# Mutating an antibody Fv against phosphonoacetate hydrolase

The target is phosphonoacetate hydrolase.

Target sequence: MEVKDSNGNLLNDGDSVTVIKDLKVRGSSGVIKRGTMVRNIRLTDFEGEVEGKVEKTMMVLKTEFLKKA

Starting Fv, numbered sequentially along each chain: VH: EVQLVQSGAEVKKPGASVKVSCKASGYIFTQSPTHWVRQAPGQGLEWIGGIRPYLGKAKYRQKFQGRVTMTADTSTSTVYMELSSLRSEDTAVYYCARQYDNDPEDYRGRDFDVWGQGTLVTVSS VL: DVQVTQSPSSLSASVGDRVTITCRSSQSDEWIWDYGSLSWYLHKPGKAPQLLIYETSNRESGVPDRFSGSGSGTDFTLTISSLQPEDFATYYCMQDLRFYPTFGQGTKVEIK

All structures and outcomes here are computed, so every change in binding is a prediction rather than a measurement.

## Step 1: VH Arg108 to Tyr

VH Arg108, in CDR-H3, forms a salt bridge with target Glu49 and lies against Val60, their backbones hydrogen-bonded. It also sits near the positive charge of target Lys62.

With tyrosine here, predicted affinity increases, and the variant becomes the working design. The backbone bond survives, and the ring rests against target Glu49, Val60 and Lys62. A neutral ring probably suits this patch of mixed charge because it covers the surface without repelling the lysine.

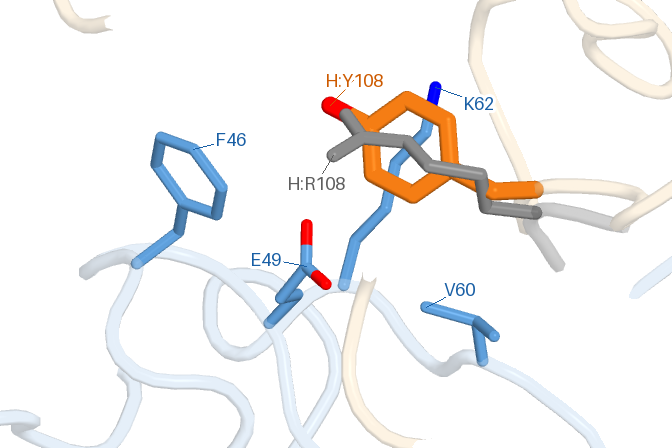
VH Arg108 (gray) to Tyr (orange), with target Phe46, Glu49, Val60 and Lys62 in blue. Dashes in these pictures mark polar contacts in a single prediction; the text goes by what most predictions agree on, which may be fewer bonds.

## Step 2: VH Glu105 to Asp and VH Tyr107 to Pro

Both mutations are in CDR-H3. VH Glu105 grazes target Lys62, while VH Tyr107 lies against target Val25, Met59 and Leu61 and hydrogen-bonds to the backbone of Arg26.

Predicted binding is greatly reduced, and the pair is discarded. No reliable bound structure emerges. Proline removes the aromatic surface and restricts the backbone, which may disrupt the loop, but its effect cannot be separated from that of the shorter acid.

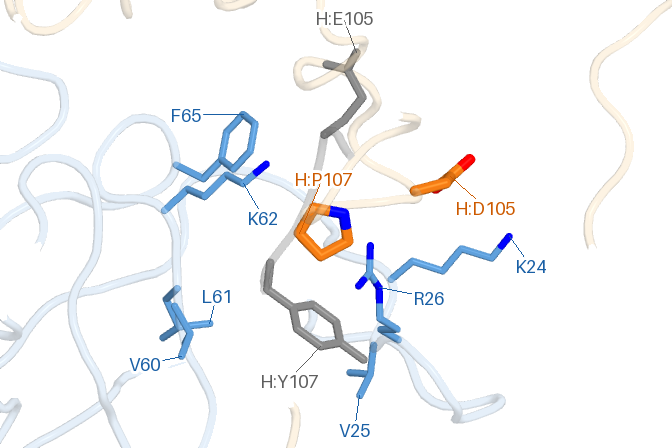
VH Glu105 to Asp and VH Tyr107 to Pro, with target residues including Val25, Arg26, Leu61 and Lys62.

## Step 3: VH Leu55 to Tyr and VL Ile32 to Asp

VH Leu55, in CDR-H2, rests against target Glu47. VL Ile32, in CDR-L1, has no lasting contact with the target.

The variant is expected to be a stronger binder, and both mutations are kept. VH Tyr55 only brushes target Gly48, as VL Asp32 does target Lys53. An acid near that lysine may be favorable, but such faint contacts do not explain the gain.

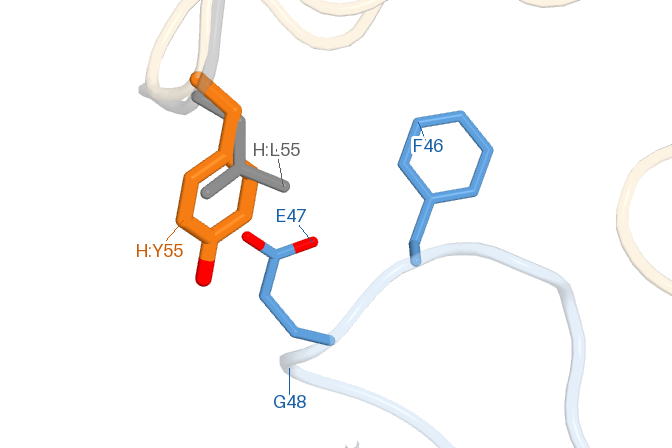
VH Leu55 to Tyr, with target Phe46, Glu47 and Gly48.

## Step 4: VL Trp33 to Asp and VL Gly36 to Ser

In CDR-L1, VL Trp33 lies across target Arg42, Lys53 and Met58, and VL Gly36 lightly touches target Thr57 and Met58.

Predicted affinity decreases, so the working design stands. Neither new residue holds a contact with the target. The lost indole ring is a plausible cause, since it can cover methionine and the hydrocarbon stems of basic side chains, although the serine may also contribute.

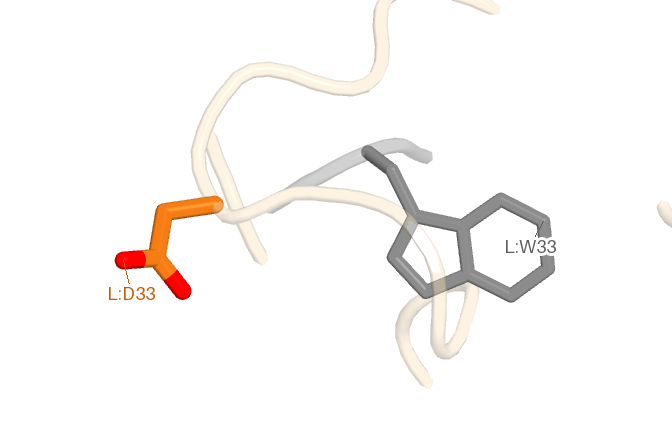
VL Trp33 to Asp, with the earlier binder overlaid on the new pose and no target residue near enough to show.

## Step 5: VH Tyr100 to Pro and VL Trp33 to Asp

VH Tyr100, in CDR-H3, leans on target Arg26. Its mutation is paired with the same replacement of VL Trp33, which covers target Arg42, Lys53 and Met58.

This variant is expected to be a weaker binder and is set aside. VH Pro100 scarcely reaches target Arg26, and VL Asp33 only skims target Lys53 and Lys56. Both positions give up aromatic packing, and either loss could matter.

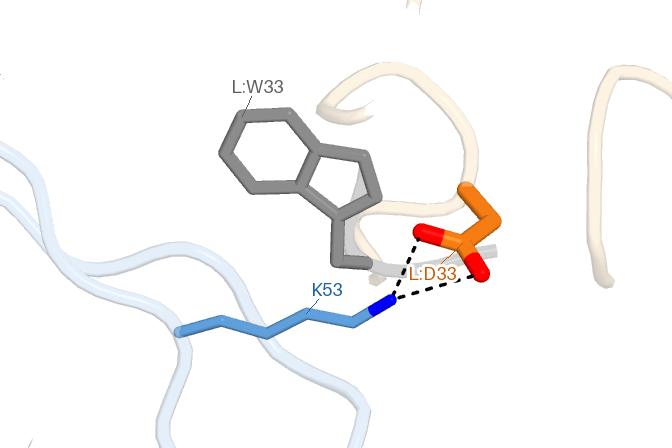
VL Trp33 to Asp near target Lys53, with the earlier binder overlaid on the new pose.

## Step 6: VL Trp33 to Asp

Here the only residue replaced is VL Trp33, with its contacts to target Arg42, Lys53 and Met58.

Predicted binding is reduced, and the tryptophan stays. The aspartate finds no stable partner, despite the basic residues in this region. This mutation is therefore unfavorable by itself and probably contributes to the losses in steps 4 and 5. A short acid seems a poor substitute for a broad ring here.

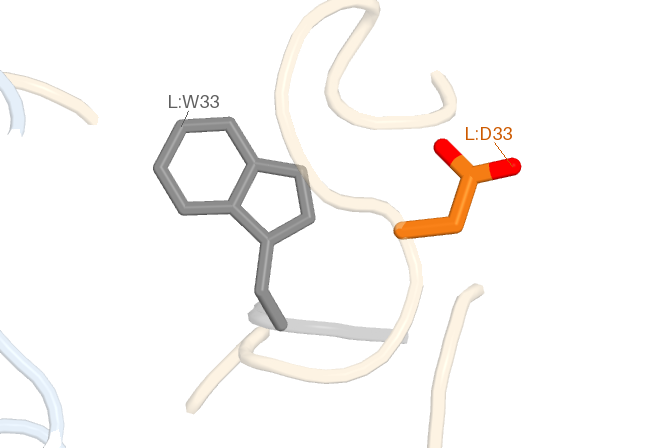
VL Trp33 to Asp, with the earlier binder superimposed on the new pose and no target residue in range.

## Step 7: VH Arg52 to Tyr and VL Ser37 to Phe

VH Arg52, in CDR-H2, lies against target Phe46 and forms a salt bridge with Glu49. VL Ser37, in CDR-L1, makes no consistent contact.

Predicted affinity increases, and both mutations enter the working design. VH Tyr52 keeps the contact with target Phe46 but not the salt bridge. VL Phe37 settles against target Glu51, Met58, Met59 and Val60. Covering this largely nonpolar surface is a likely source of the gain, though this step does not separate the two mutations.

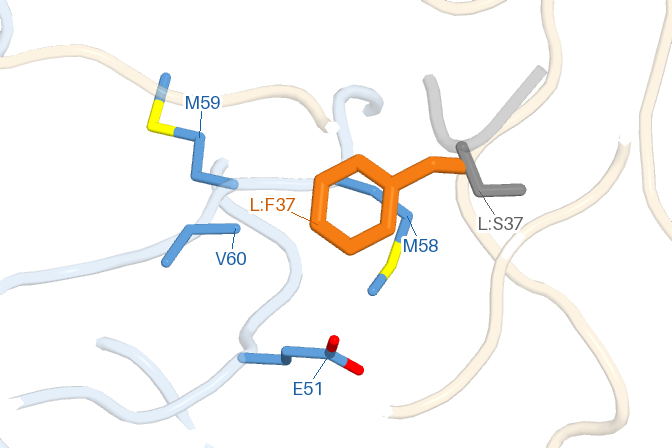
VL Ser37 to Phe, with target Glu51, Met58, Met59 and Val60.

## Step 8: VL Phe37 to Tyr and VL Phe99 to Gln

VL Phe37 covers target Glu51, Met58, Met59 and Val60, while VL Phe99, in CDR-L3, meets target Phe46.

The result is expected to be a much weaker binder, so both phenylalanines remain. VL Tyr37 retains only target Met58. VL Gln99 touches target Thr44 and Phe46 and hydrogen-bonds to Glu49 and the backbone of Asp45. The tyrosine hydroxyl may fit poorly in the nonpolar patch, or the glutamine's bonds may not repay the loss of a ring.

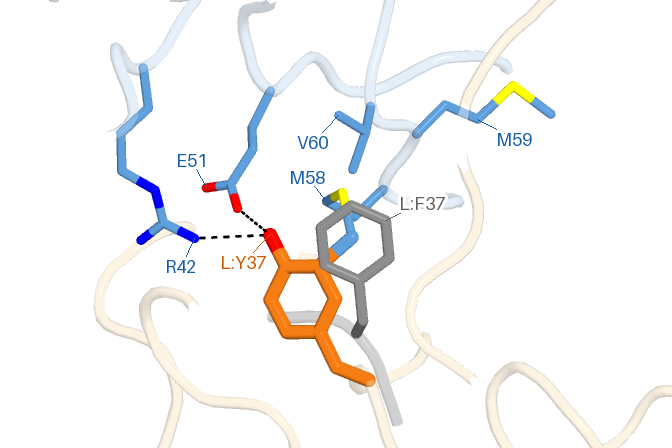
VL Phe37 to Tyr, with target Arg42, Glu51, Met58, Met59 and Val60.

## Step 9: VH Gly109 to Trp and VL Tyr54 to Glu

VH Gly109, in CDR-H3, has no regular partner on the target. The framework residue VL Tyr54 rests against target Arg26.

Predicted affinity decreases sharply, and neither mutation is kept. The complex cannot be modelled with confidence, so any explanation is tentative. Tryptophan may be too bulky for the space, and glutamate, although opposite in charge to the arginine, offers it no flat face to lie on.

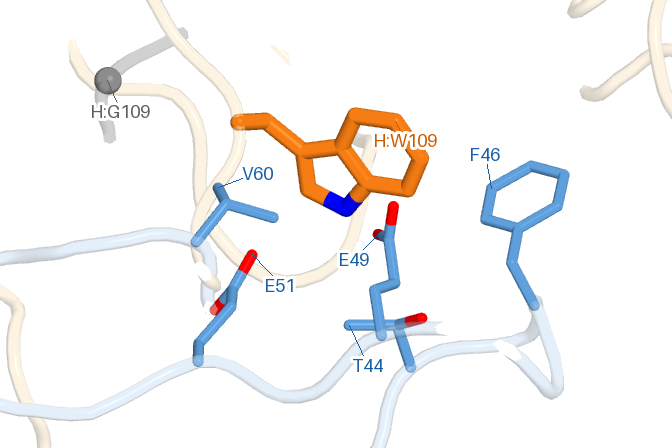
VH Gly109 to Trp, with the variant placed on the earlier design's pose beside target Thr44, Phe46, Glu49, Glu51 and Val60.

## Step 10: VH Tyr107 to Ala and VH Gly109 to Ile

In the working design, VH Tyr107 leans on target Arg26, and VH Gly109 still lacks a stable contact.

Predicted binding is improved, and both mutations are carried forward. VH Ala107 forms a backbone-to-backbone hydrogen bond with target Lys24, and both new side chains touch target Met59. Elsewhere, VH Glu105 gains a salt bridge with target Lys21. Moving bulk along CDR-H3 may let the loop sit closer, but the credit belongs to the pair.

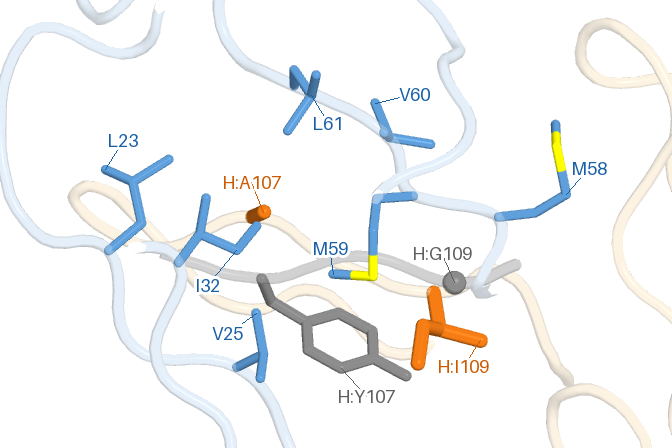
VH Tyr107 to Ala and VH Gly109 to Ile, with target residues including Leu23, Val25, Met59 and Leu61.

## Step 11: VH Pro53 to Leu

VH Pro53 sits in CDR-H2 and does not itself hold on to the target.

With leucine, predicted binding is greatly reduced, so the proline stays. Leucine makes no lasting contact either, but nearby VH Tyr55 shifts from target Glu47 and Gly48 to Glu49, and VH Pro104 loses its backbone hydrogen bond to target Lys62. The proline probably acts indirectly, by shaping its loop.

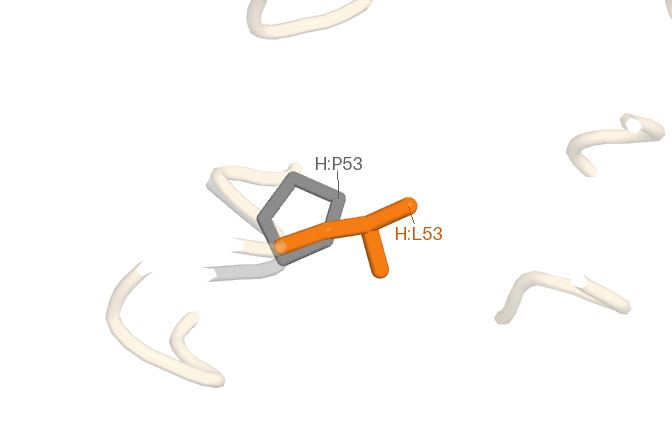
VH Pro53 to Leu, with no target residue close enough to appear.

## Step 12: VH Arg110 to Tyr

VH Arg110, in CDR-H3, forms salt bridges with target Glu49 and Glu51 and lies along Glu51 and Val60.

The tyrosine variant is expected to be a far weaker binder and is dropped. It yields no trustworthy pose, but the likely cost is the loss of a positive charge beside two acids. The same substitution is favorable in step 1, where the arginine sits near a target lysine, so its value depends on the surroundings.

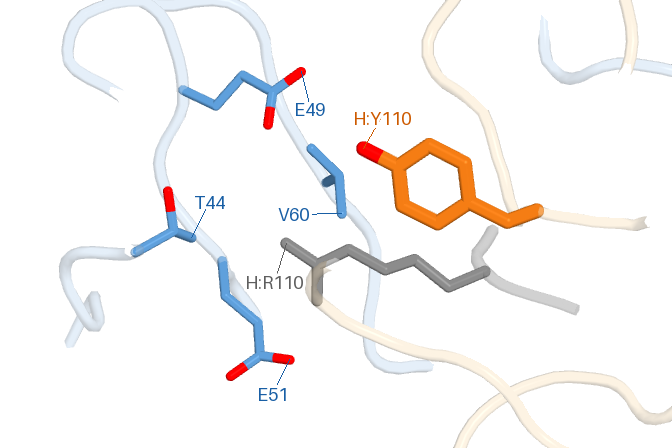
VH Arg110 to Tyr, with target Thr44, Glu49, Glu51 and Val60.

## Step 13: VL Tyr35 to Lys and VL Gly36 to Lys

In CDR-L1, the backbone of VL Tyr35 hydrogen-bonds to target Arg42, and VL Gly36 grazes target Arg42 and Met58.

Predicted affinity decreases, and the lysines are not adopted. VL Lys35 has no steady partner, and VL Lys36 only brushes target Lys56 and Met58. Added positive charge may be unwelcome on a loop facing target Arg42, Lys53 and Lys56.

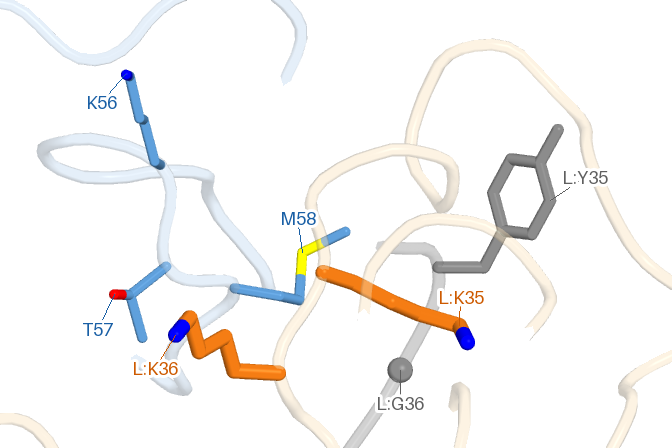
VL Tyr35 to Lys and VL Gly36 to Lys near target Lys56, Thr57 and Met58, with the earlier binder overlaid on the new pose.

## Step 14: VH Arg110 to Tyr and VL Leu97 to Glu

VH Arg110 pairs with target Glu49 and Glu51 and touches Val60. VL Leu97, in CDR-L3, rests against target Arg42.

Predicted binding is strongly reduced, leaving the working design as it is. VH Tyr110 keeps only the contact with target Val60, and VL Glu97 hardly reaches target Arg42 and Glu51. Given step 12, the lost salt bridges could be enough to explain the result.

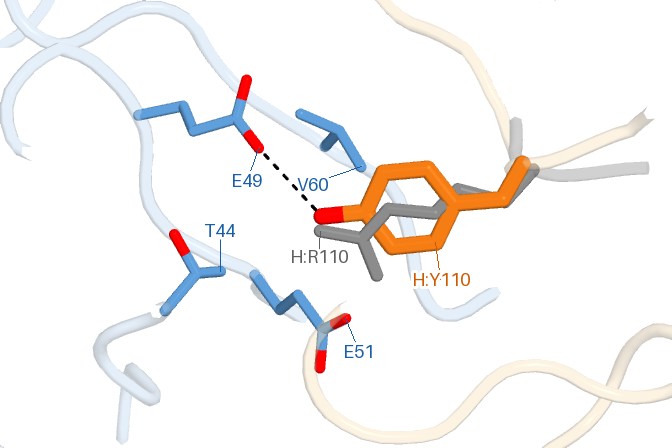
VH Arg110 to Tyr, shown among target Thr44, Glu49, Glu51 and Val60.

## Step 15: VH Arg110 to Gln and VL Arg98 to His

VH Arg110 bridges target Glu49 and Glu51. VL Arg98, in CDR-L3, forms a salt bridge with target Asp13 and lies against Arg42 despite their like charges. It also hydrogen-bonds to the backbone of target Leu43 and, through its own backbone, to Glu51.

Predicted affinity decreases steeply, and both arginines are retained. The modelled pose is too uncertain to interpret. Glutamine is neutral and histidine mostly so, which suggests that lost charge pairing at either site or both is responsible.

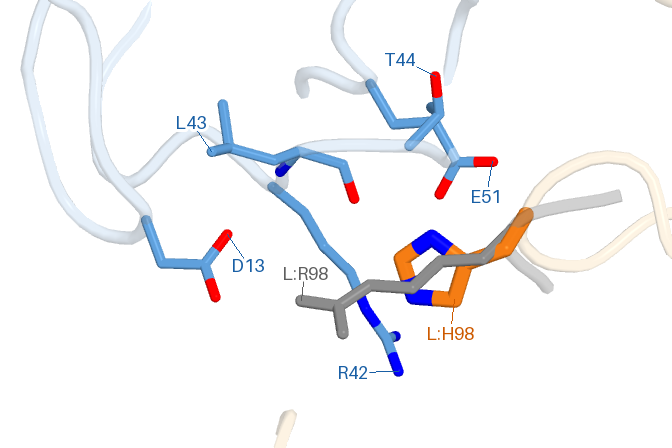
VL Arg98 to His, with target Asp13, Arg42, Leu43, Thr44 and Glu51.

## Step 16: VH Ala107 to Val

VH Ala107 touches target Met59 and shares a backbone hydrogen bond with target Lys24.

The valine variant is expected to be a much weaker binder, so alanine is kept. Valine meets target Leu61 in place of those partners. VH Ile109 also loses target Met59, and VL Glu55 no longer rests on target Met58. Since the larger tyrosine is accommodated in earlier designs, the difficulty may be branching next to the backbone, or crowding now that VH Ile109 is present.

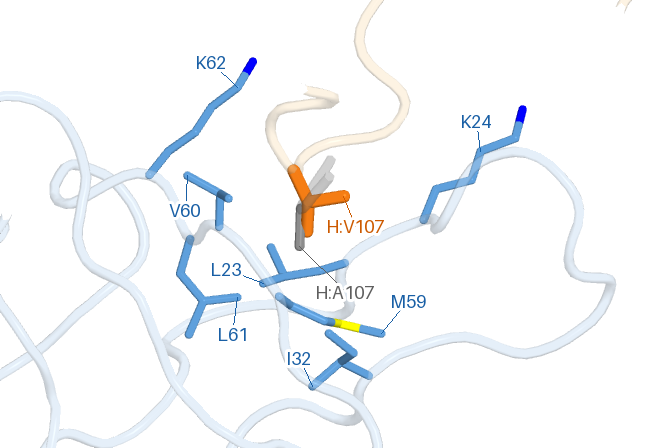
VH Ala107 to Val, with target residues including Lys24, Met59 and Leu61.

## Step 17: VH Tyr52 to Gln and VH Tyr108 to Ser

VH Tyr52 lies against target Phe46. VH Tyr108 covers target Val60 and Lys62 and hydrogen-bonds to Glu49 and the Val60 backbone.

Predicted binding is reduced, and both tyrosines stay. VH Gln52 still meets target Phe46, whereas VH Ser108 keeps only the backbone bond to target Val60. The contacts point to the lost ring at VH 108, though neither mutation is tested alone.

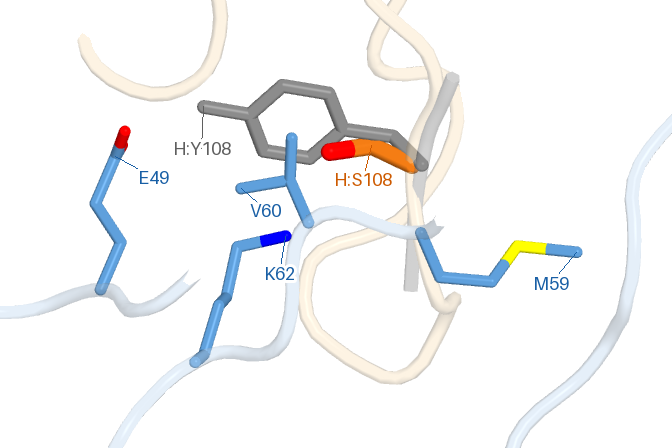
VH Tyr108 to Ser, with target Glu49, Met59, Val60 and Lys62.

## Step 18: VL Phe37 to Asn

VL Phe37 sits on the patch formed by target Glu51, Met58, Met59 and Val60.

With asparagine, predicted affinity decreases greatly, and the mutation is rejected. The small polar side chain only skims target Thr57 and Met58, and VH Ile109 loses its contact with target Met59. This single mutation supports the inference from steps 7 and 8 that the patch prefers a nonpolar ring.

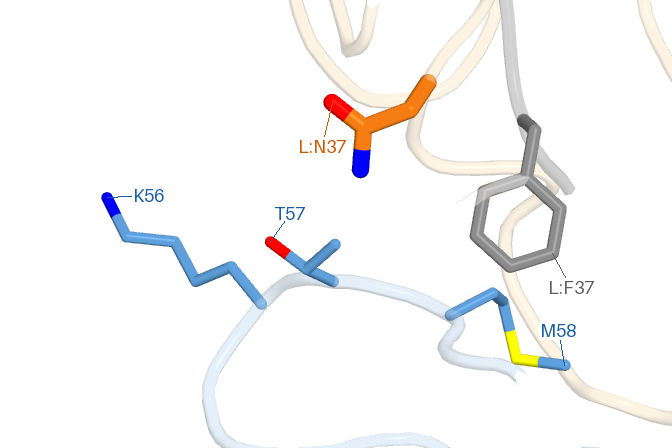
VL Phe37 to Asn near target Lys56, Thr57 and Met58, with the earlier binder overlaid on the new pose.

## The final design

The best design is the one reached in step 10. It carries Tyr52, Tyr55, Ala107, Tyr108 and Ile109 in VH, and Asp32 and Phe37 in VL. It is expected to be a much stronger binder than the starting Fv, and its interface is modelled with confidence.

Final sequence: VH: EVQLVQSGAEVKKPGASVKVSCKASGYIFTQSPTHWVRQAPGQGLEWIGGIYPYYGKAKYRQKFQGRVTMTADTSTSTVYMELSSLRSEDTAVYYCARQYDNDPEDAYIRDFDVWGQGTLVTVSS VL: DVQVTQSPSSLSASVGDRVTITCRSSQSDEWDWDYGFLSWYLHKPGKAPQLLIYETSNRESGVPDRFSGSGSGTDFTLTISSLQPEDFATYYCMQDLRFYPTFGQGTKVEIK

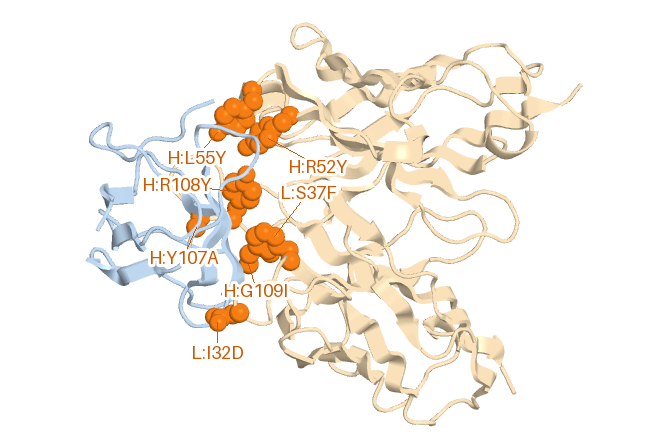
The final complex, with the target in pale blue, the binder in pale orange and the side chains that differ from the start as orange spheres.

## What this target wants from a binder

The predictions favor nonpolar cover over the target strand from Met58 to Val60. This comes from a ring at VL 37, where phenylalanine fares best, tyrosine at VH 108, and a small alanine at VH 107 paired with isoleucine at VH 109. Backbone hydrogen bonds tie CDR-H3 to target Lys24 and Val60.

They also favor a positive side chain at VH 110, where arginine pairs with target Glu49 and Glu51. Other modelled contacts are not tested individually. VL Arg98 pairs with target Asp13, and VH Lys57 and VH Lys59 with target Glu47 and Asp45, respectively. The rings of VH Tyr52, VH Tyr55 and VL Phe99 gather around target Phe46, while VH Tyr100, VH Asp111, VL Tyr54 and VL Glu60 surround target Arg26.

The predictions disfavor a polar residue at VL 37, a neutral one at VH 110, valine at VH 107 and paired lysines at VL 35 and 36. They also prefer proline to leucine at VH 53 and tryptophan to aspartate at VL 33, even though neither position is among the main contacts of the final model.